The binder covers a patch of the target that is strongly basic along one side and greasier along the other. Lysines and arginines dominate the first part. A methionine, a phenylalanine and prolines give the second its nonpolar character, and histidines sit nearby. The target is an endonuclease domain-containing protein from Bacteroidota, and the binder is a 73-residue minibinder. Every structure and outcome here is computed by a model, not measured in a laboratory.

Target sequence: MGENEYLGMHAGAKPELFRFAEKLRANMTEAEQMLWEFLRLKPEGFKFRRQHPFGRYILDFYCHRAKLAIEIDGKYHELPEQKKLDGIRTNDLVSSGIQEIRFTNGDVINQFEEVKIVILSHLA

Starting binder: QKTRKEKKKAVKEAYKEYKAAAKKAKREGKIDKKEIDRLEKKFDEALEEVEGIDPAFVAYMFDEEEKILELLQ

In silico complex, binder last:
């Protein structure tokens, strides 16, 4: 393949984003920790990566084999400005062949069994 | 305390061992899951030590790891 056209699964993410991701991994929220404890076990053989740099974004969890990004939305995602940014992010991910599923913190903390079922349904 | 060069060398050595085990599993049509998981963990931990130091190398090695995971499918 063209070496200068290959962006890899990080889509050319810059060094500062990797350093920021490292900090996020050291300071995960309760919901992120709960979900990671499940995902780190490679459900159905699928390896997830946490706080994955991708282009100009950091994906909360990413499985490259499934091209699946999992996001845990904060309470501020209801704001109109945030919704516009989420839409741009979603379009960028779709353009790269990545499907995105989203959960709230409450979904993960209070409805975790349902969260796991949804995730597993996206792993074929 | 390891230098940047020594940390990157450790990653490359762990990668070679992990890739060799994956190739053997592919050739033989069977996976020693315990050994593969051990080698994967060793590689991931080594790579974590360089993540903030050399992100371009880290990104390259994650792409190489995906090739190993593909062999094990």

Two binder helices make most of the modelled contacts. On helix 2, D37, E40 and D44 face the target's K42 and K47, while E51 pairs with R25. On helix 3, P55 and A59 rest against F18, F62 lies over M9, H10 and R49, and E65 and E66 reach R49. This design is the first template. Each candidate changes the current template, which is replaced only when a candidate is predicted to bind better.

## Candidate 1: I31V/F62E

Here is the call for I31V/F62E: predicted binding is up, by a large margin. Both changes enter the template. Residue 31, in a loop, has no steady target contact before or after. On helix 3, F62 covers M9, H10 and R49; E62 keeps only H10 but adds a hydrogen bond to it. A polar partner for H10 may matter more than the lost aromatic contact, though the two changes are not separated.

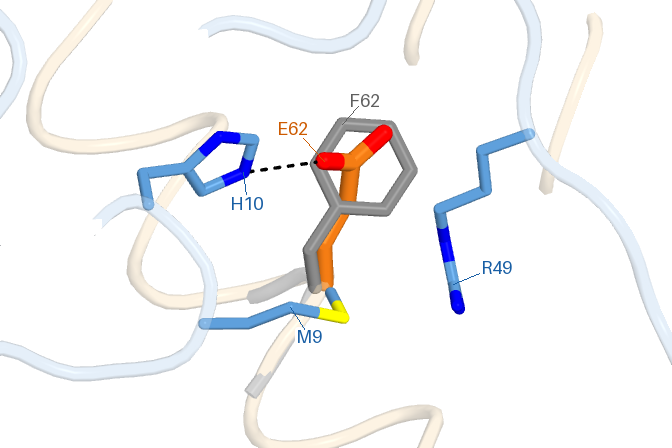
F62E near target residues M9, H10 and R49, with the old side chain in gray, the new one in orange and the target in blue. Dashes in these pictures mark polar contacts in a single prediction; the text follows the consensus of the predictions, so the two can differ.

## Candidate 2: A56E

Consider A56E, which is predicted to leave binding about where it was. The template keeps A56. This helix 3 alanine has no steady contact with the target, and E56 only grazes P15. The likely reason is that the new charge finds no real partner, even though neighboring P55 now also touches R19.

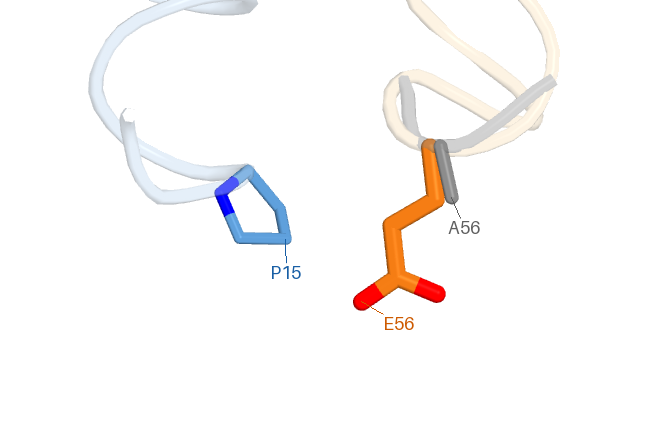
A56E on helix 3, beside target residue P15.

## Candidate 3: E62W

Judged against the template, E62W confers much weaker predicted binding to the target, so E62 stays. W62 spreads over M9, H10, R49 and H52, far more surface than E62 touches, but it gives up the hydrogen bond to H10. Losing that polar link is a plausible cause; contact area alone evidently does not decide the prediction here.

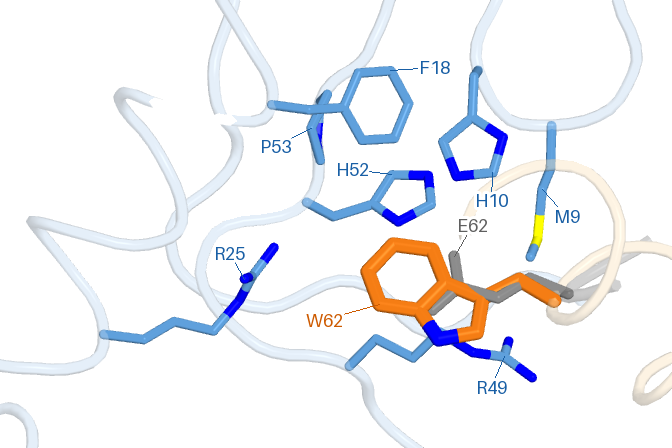
E62W among target residues M9, H10, R49 and H52.

## Candidate 4: V31I/E62Q

Here is the call for V31I/E62Q: predicted binding is up. Both changes are carried forward, which returns residue 31 to its starting isoleucine, still without steady contact. Q62 retains the hydrogen bond to H10 and also packs against M9. An uncharged polar side chain may suit this mixed spot better than a charged one, although the paired change at 31 leaves some doubt.

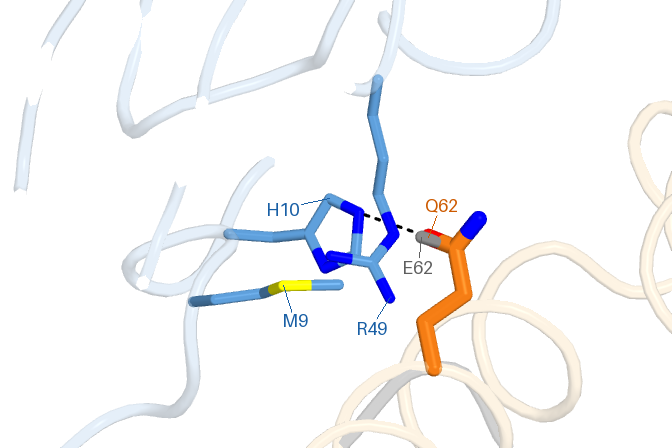
E62Q beside target residues M9, H10 and R49.

## Candidate 5: G52R/A59H

Consider G52R/A59H, which is predicted to worsen binding badly. The template is unchanged. At the end of helix 2, the backbone of G52 hydrogen-bonds to R19; with R52 that bond goes to E22 instead, joined by a salt bridge. H59 keeps A59's contacts with H10 and F18 and adds a hydrogen bond to H10. The gains look good on paper, but E51 loses its packing on F18, perhaps because the larger side chains disturb the fit.

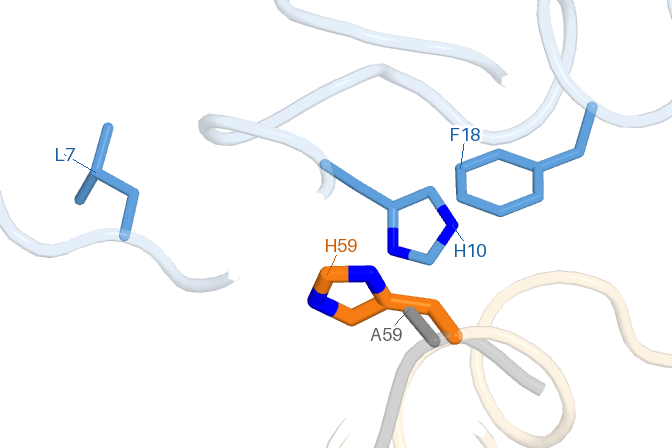
A59H facing target residues H10 and F18.

## Candidate 6: D37T/D44L

Judged against the template, D37T/D44L confers weaker predicted binding to the target, and neither change is kept. D37 and D44 form salt bridges with K42 and K47. T37 has no steady contact, and L44 makes only marginal contact with K47. Removing two negative charges from a lysine-rich surface is the likely problem, but the pair does not show which loss matters more.

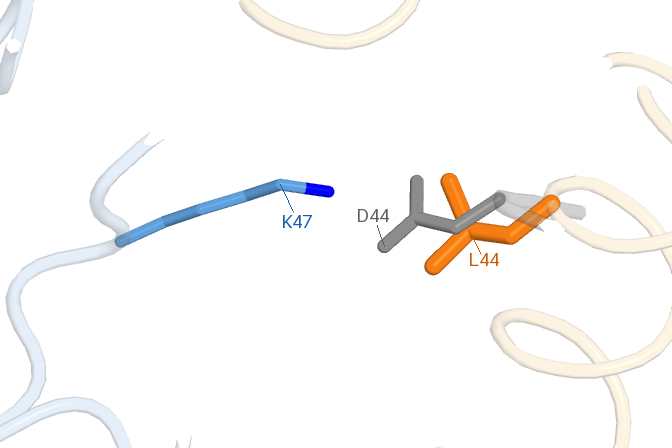
D44L opposite target residue K47.

## Candidate 7: Q62M

Here is the call for Q62M: predicted binding is down, and steeply. Q62 remains. M62 still packs against M9 and H10 and gains R49, but it cannot hydrogen-bond to H10 as Q62 does. As with tryptophan here, the missing polar contact probably outweighs the extra packing. The backbone bond from G52 to R19 also disappears.

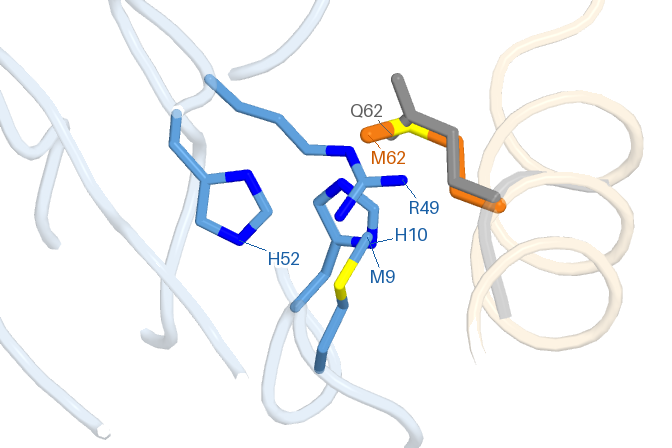
Q62M near target residues M9, H10 and R49.

## Candidate 8: E40Q/Q73E

Consider E40Q/Q73E, which is predicted to worsen binding. The template keeps E40 and Q73. E40 makes salt bridges with both K42 and K47; Q40 still touches both but offers only a hydrogen bond to K42. At the binder's end, E73 adds a salt bridge to the packing Q73 already has on R65. Lost charge at 40 may outweigh gained charge at 73, though only single changes could confirm it.

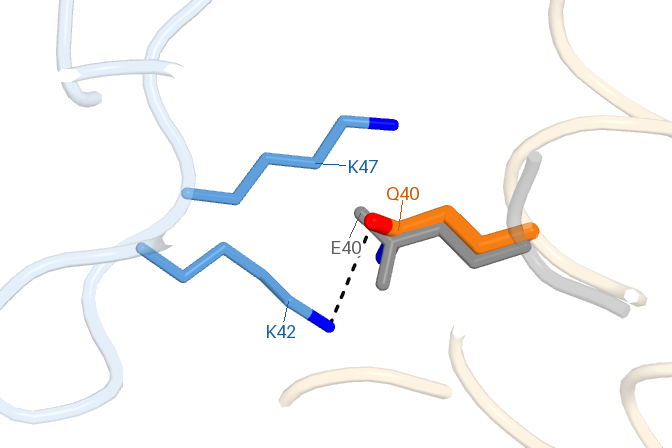
E40Q between target residues K42 and K47.

## Candidate 9: D44E/L69R

Judged against the template, D44E/L69R confers much weaker predicted binding to the target, and both changes are dropped. E44 preserves the salt bridge with K47. L69, on helix 3, packs on K47; R69 does too and hydrogen-bonds to the backbone of G45, but it brings a positive charge close to K42. That repulsion is a reasonable suspect, with the caveat that D44E came along. E40 also loses its packing on both lysines.

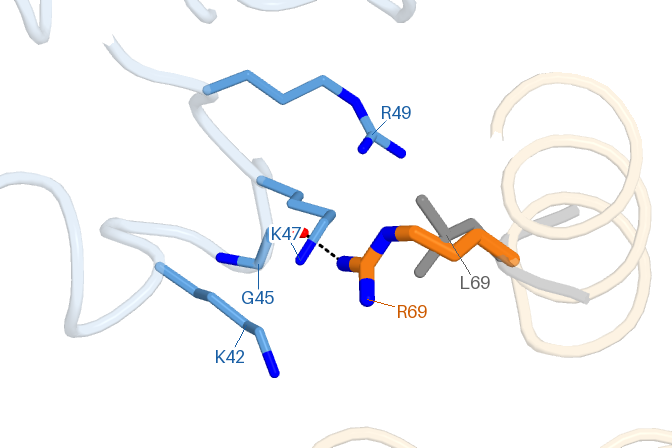
L69R near target residues K42, G45 and K47.

## Candidate 10: P55L/Q73F

Here is the call for P55L/Q73F: predicted binding is down by a wide margin. P55 and Q73 stay. In the template, P55 sits against P15 and F18 at the start of helix 3, and Q73 lies along R65. For this candidate the model settles on no trustworthy binding arrangement, so the new contacts cannot be read, and they cannot explain the result or divide it between the changes.

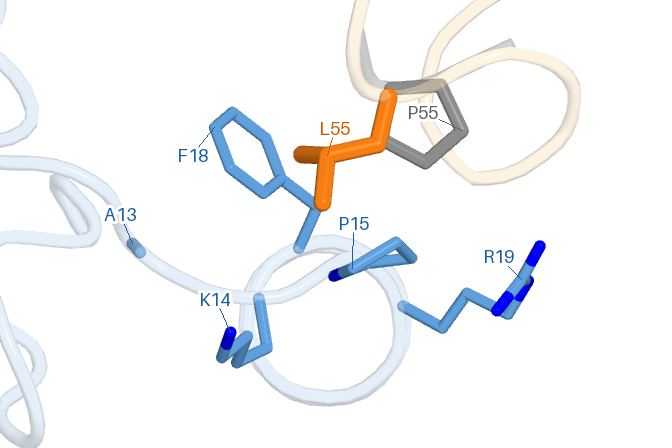
P55L laid onto the earlier design's pose, near target residues P15 and F18.

## Candidate 11: D63I/E66H

Consider D63I/E66H, which is predicted to worsen binding severely. The template is retained. D63's side chain hydrogen-bonds to the backbone of M9, and E66 combines a salt bridge to R49 with packing on M9 and H64. Again the model gives no dependable placement. Isoleucine's side chain cannot hydrogen-bond, and histidine lacks glutamate's negative charge, so losing polar and charged partners is a fair inference.

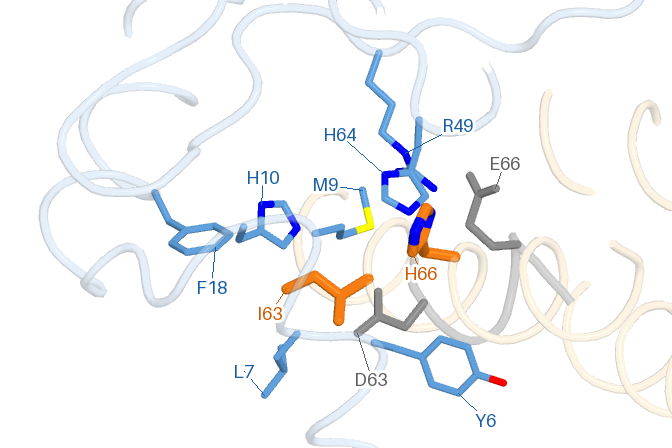
D63I and E66H near target residues M9, R49 and H64.

## Candidate 12: E51D/A59I

Judged against the template, E51D/A59I confers far weaker predicted binding to the target, so neither change survives. E51 pairs with R25 and packs on F18. The shorter D51 keeps the salt bridge but loses F18, which may be part of the cost. I59 touches H10 and F18 just as A59 does, yet nearby hydrogen bonds from G52 to R19 and from D63 to M9 vanish.

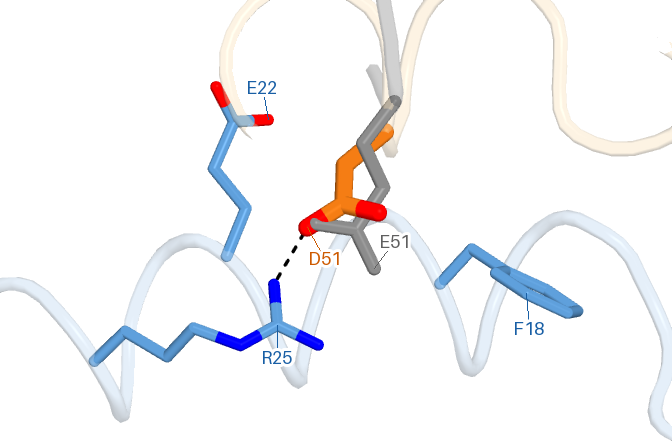
E51D near target residues F18 and R25.

## Candidate 13: D37E/A59V

Here is the call for D37E/A59V: predicted binding is down. The template keeps D37 and A59. E37 has the same charge as D37 but a longer side chain, and it no longer pairs with K42. V59 repeats A59's contacts with H10 and F18, while E51 loses F18 and G52 loses R19. The missing salt bridge probably contributes; the added bulk at 59 may as well.

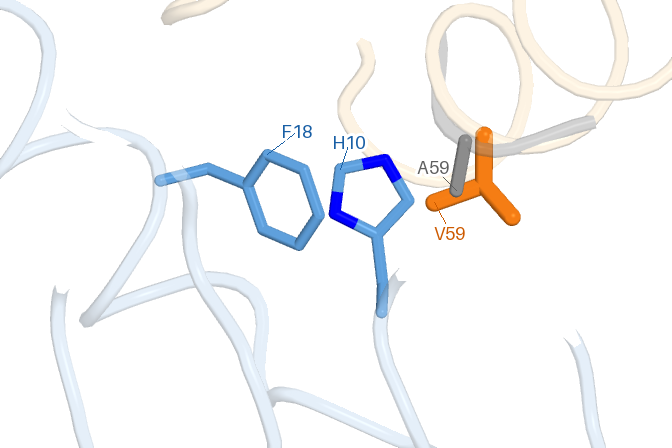
A59V against target residues H10 and F18.

## Candidate 14: E51M

Consider E51M, which is predicted to improve binding. M51 joins the template. This single change, near the end of helix 2, gives up the salt bridge with R25 but packs on F18, R25 and P53. A nonpolar side chain probably suits F18 and P53 better than a charged one.

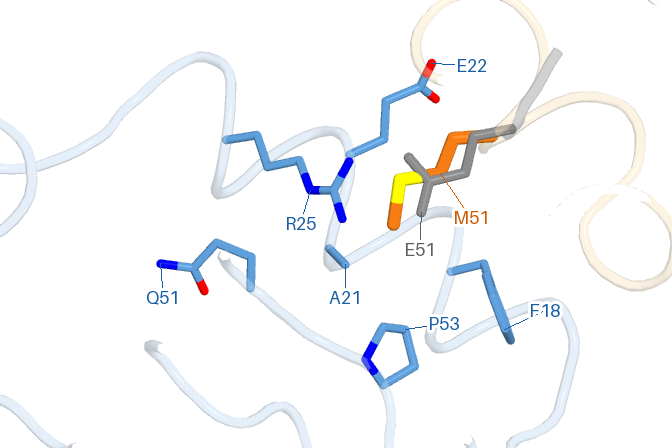
E51M among target residues F18, R25 and P53.

## Candidate 15: L69S

Judged against the template, L69S confers weaker predicted binding to the target, and L69 stays. Leucine packs on K47, whereas the smaller, polar serine hardly reaches it. Because this change is made alone, the lost packing is the simplest explanation. The binder's K41 also comes near the target's R40, a like-charged neighbor.

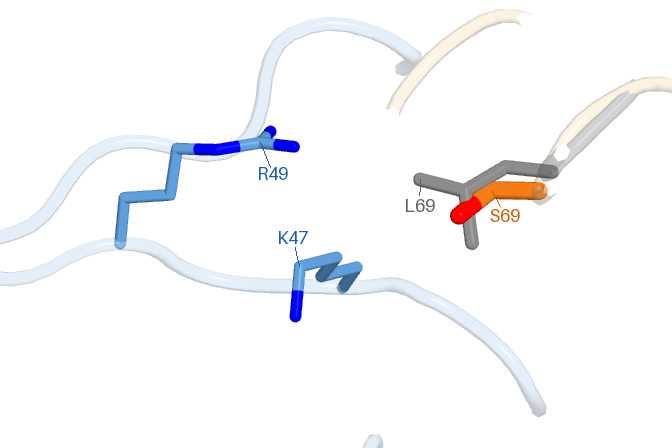
L69S near target residues K47 and R49.

## Candidate 16: D37Y/G52Y

Here is the call for D37Y/G52Y: predicted binding is down sharply. Neither change is adopted. Y37 loses the salt bridge with K42 and finds no steady replacement. Y52 packs on F18 and E22, but the backbone bond to R19 is gone and M51 no longer touches P53. The lost charge pairing and the bulk at 52 are both plausible causes, and the candidate cannot separate them.

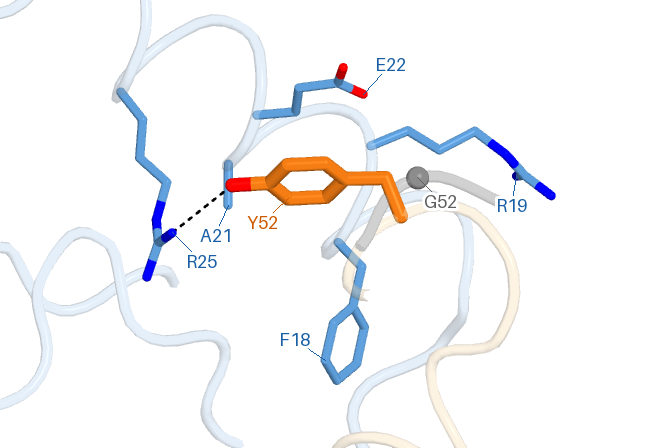
G52Y near target residues F18, R19 and E22.

## Candidate 17: A56E

Consider A56E, tried again now that the template carries Q62 and M51, and again predicted to leave binding essentially alone. A56 is kept. Neither alanine nor glutamate makes steady contact with the target, which fits the flat result.

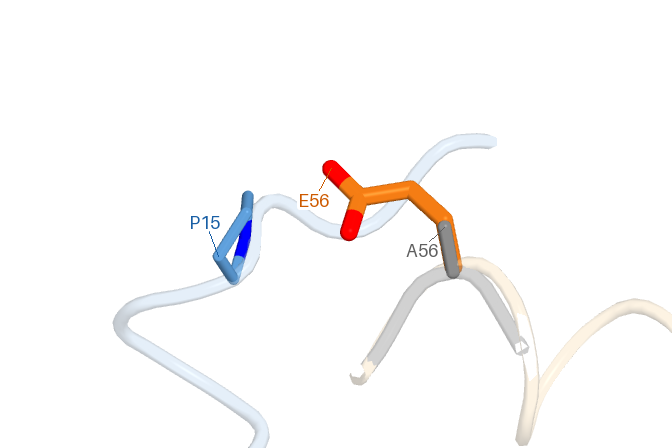
A56E in the newer template, beside target residue P15.

## Candidate 18: P55T/A59K

Judged against the template, P55T/A59K confers weaker predicted binding to the target, so P55 and A59 remain. T55 still packs on P15 and F18. K59 keeps H10 and F18 and adds a hydrogen bond to the backbone of A13. Meanwhile, M51 loses F18 and P53, and D63 loses its bond to M9. The larger side chain at 59 may upset these neighbors, but the pairing leaves that open.

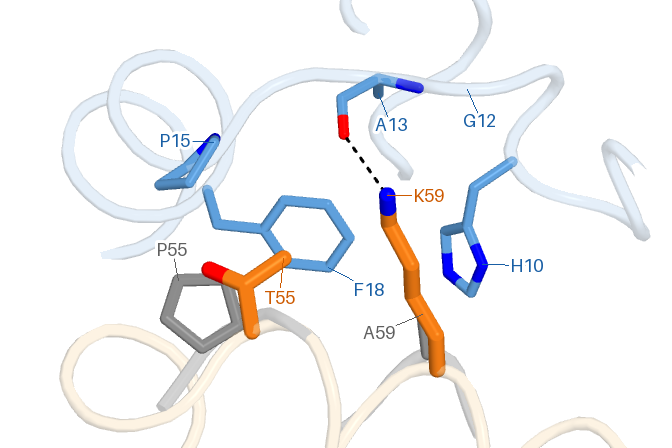
P55T and A59K near target residues H10, A13, P15 and F18.

## The design that comes out ahead

The best design is the template set by E51M. It differs from the starting binder at just two positions, F62Q and E51M, and its predicted binding is far better.

Final binder: QKTRKEKKKAVKEAYKEYKAAAKKAKREGKIDKKEIDRLEKKFDEALEEVMGIDPAFVAYMQDEEEKILELLQ

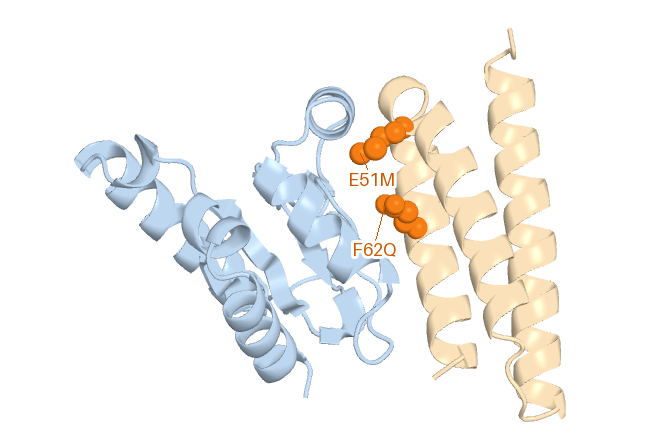
The whole final complex, with the target in pale blue, the binder in pale orange and the side chains that differ from the start as orange spheres.

## What this target wants from a binder

Along the basic side, the predictions favor acidic side chains. D37, E40 and D44 answer K42 and K47, while E65 and E66 answer R49. Changes at 37, 40, 44 and 66 all came in losing pairs, so their separate worth is uncertain, and E65 was never tested. Length may matter too: at 37, even glutamate loses the pairing. L69 is favored for its packing on K47; serine alone is predicted to be worse, and arginine fares badly in a pair.

Near H10, position 62 favors a polar side chain that can hydrogen-bond, with glutamine the best found. Tryptophan and methionine, each tested alone, are predicted to be much worse despite touching more of the target.

Around F18 and P53, position 51 favors methionine over glutamate. Nearby, the predictions favor keeping G52 and A59 small: every larger replacement lost, though always in a pair. P55 and D63 also look worth keeping, with the same caution.

Position 56 appears free to vary between alanine and glutamate. Overall, the predictions favor matching charge to the lysines and arginines, keeping a polar partner for H10, and avoiding bulk where the helices sit close to the target. More contact is not, by itself, a reliable guide.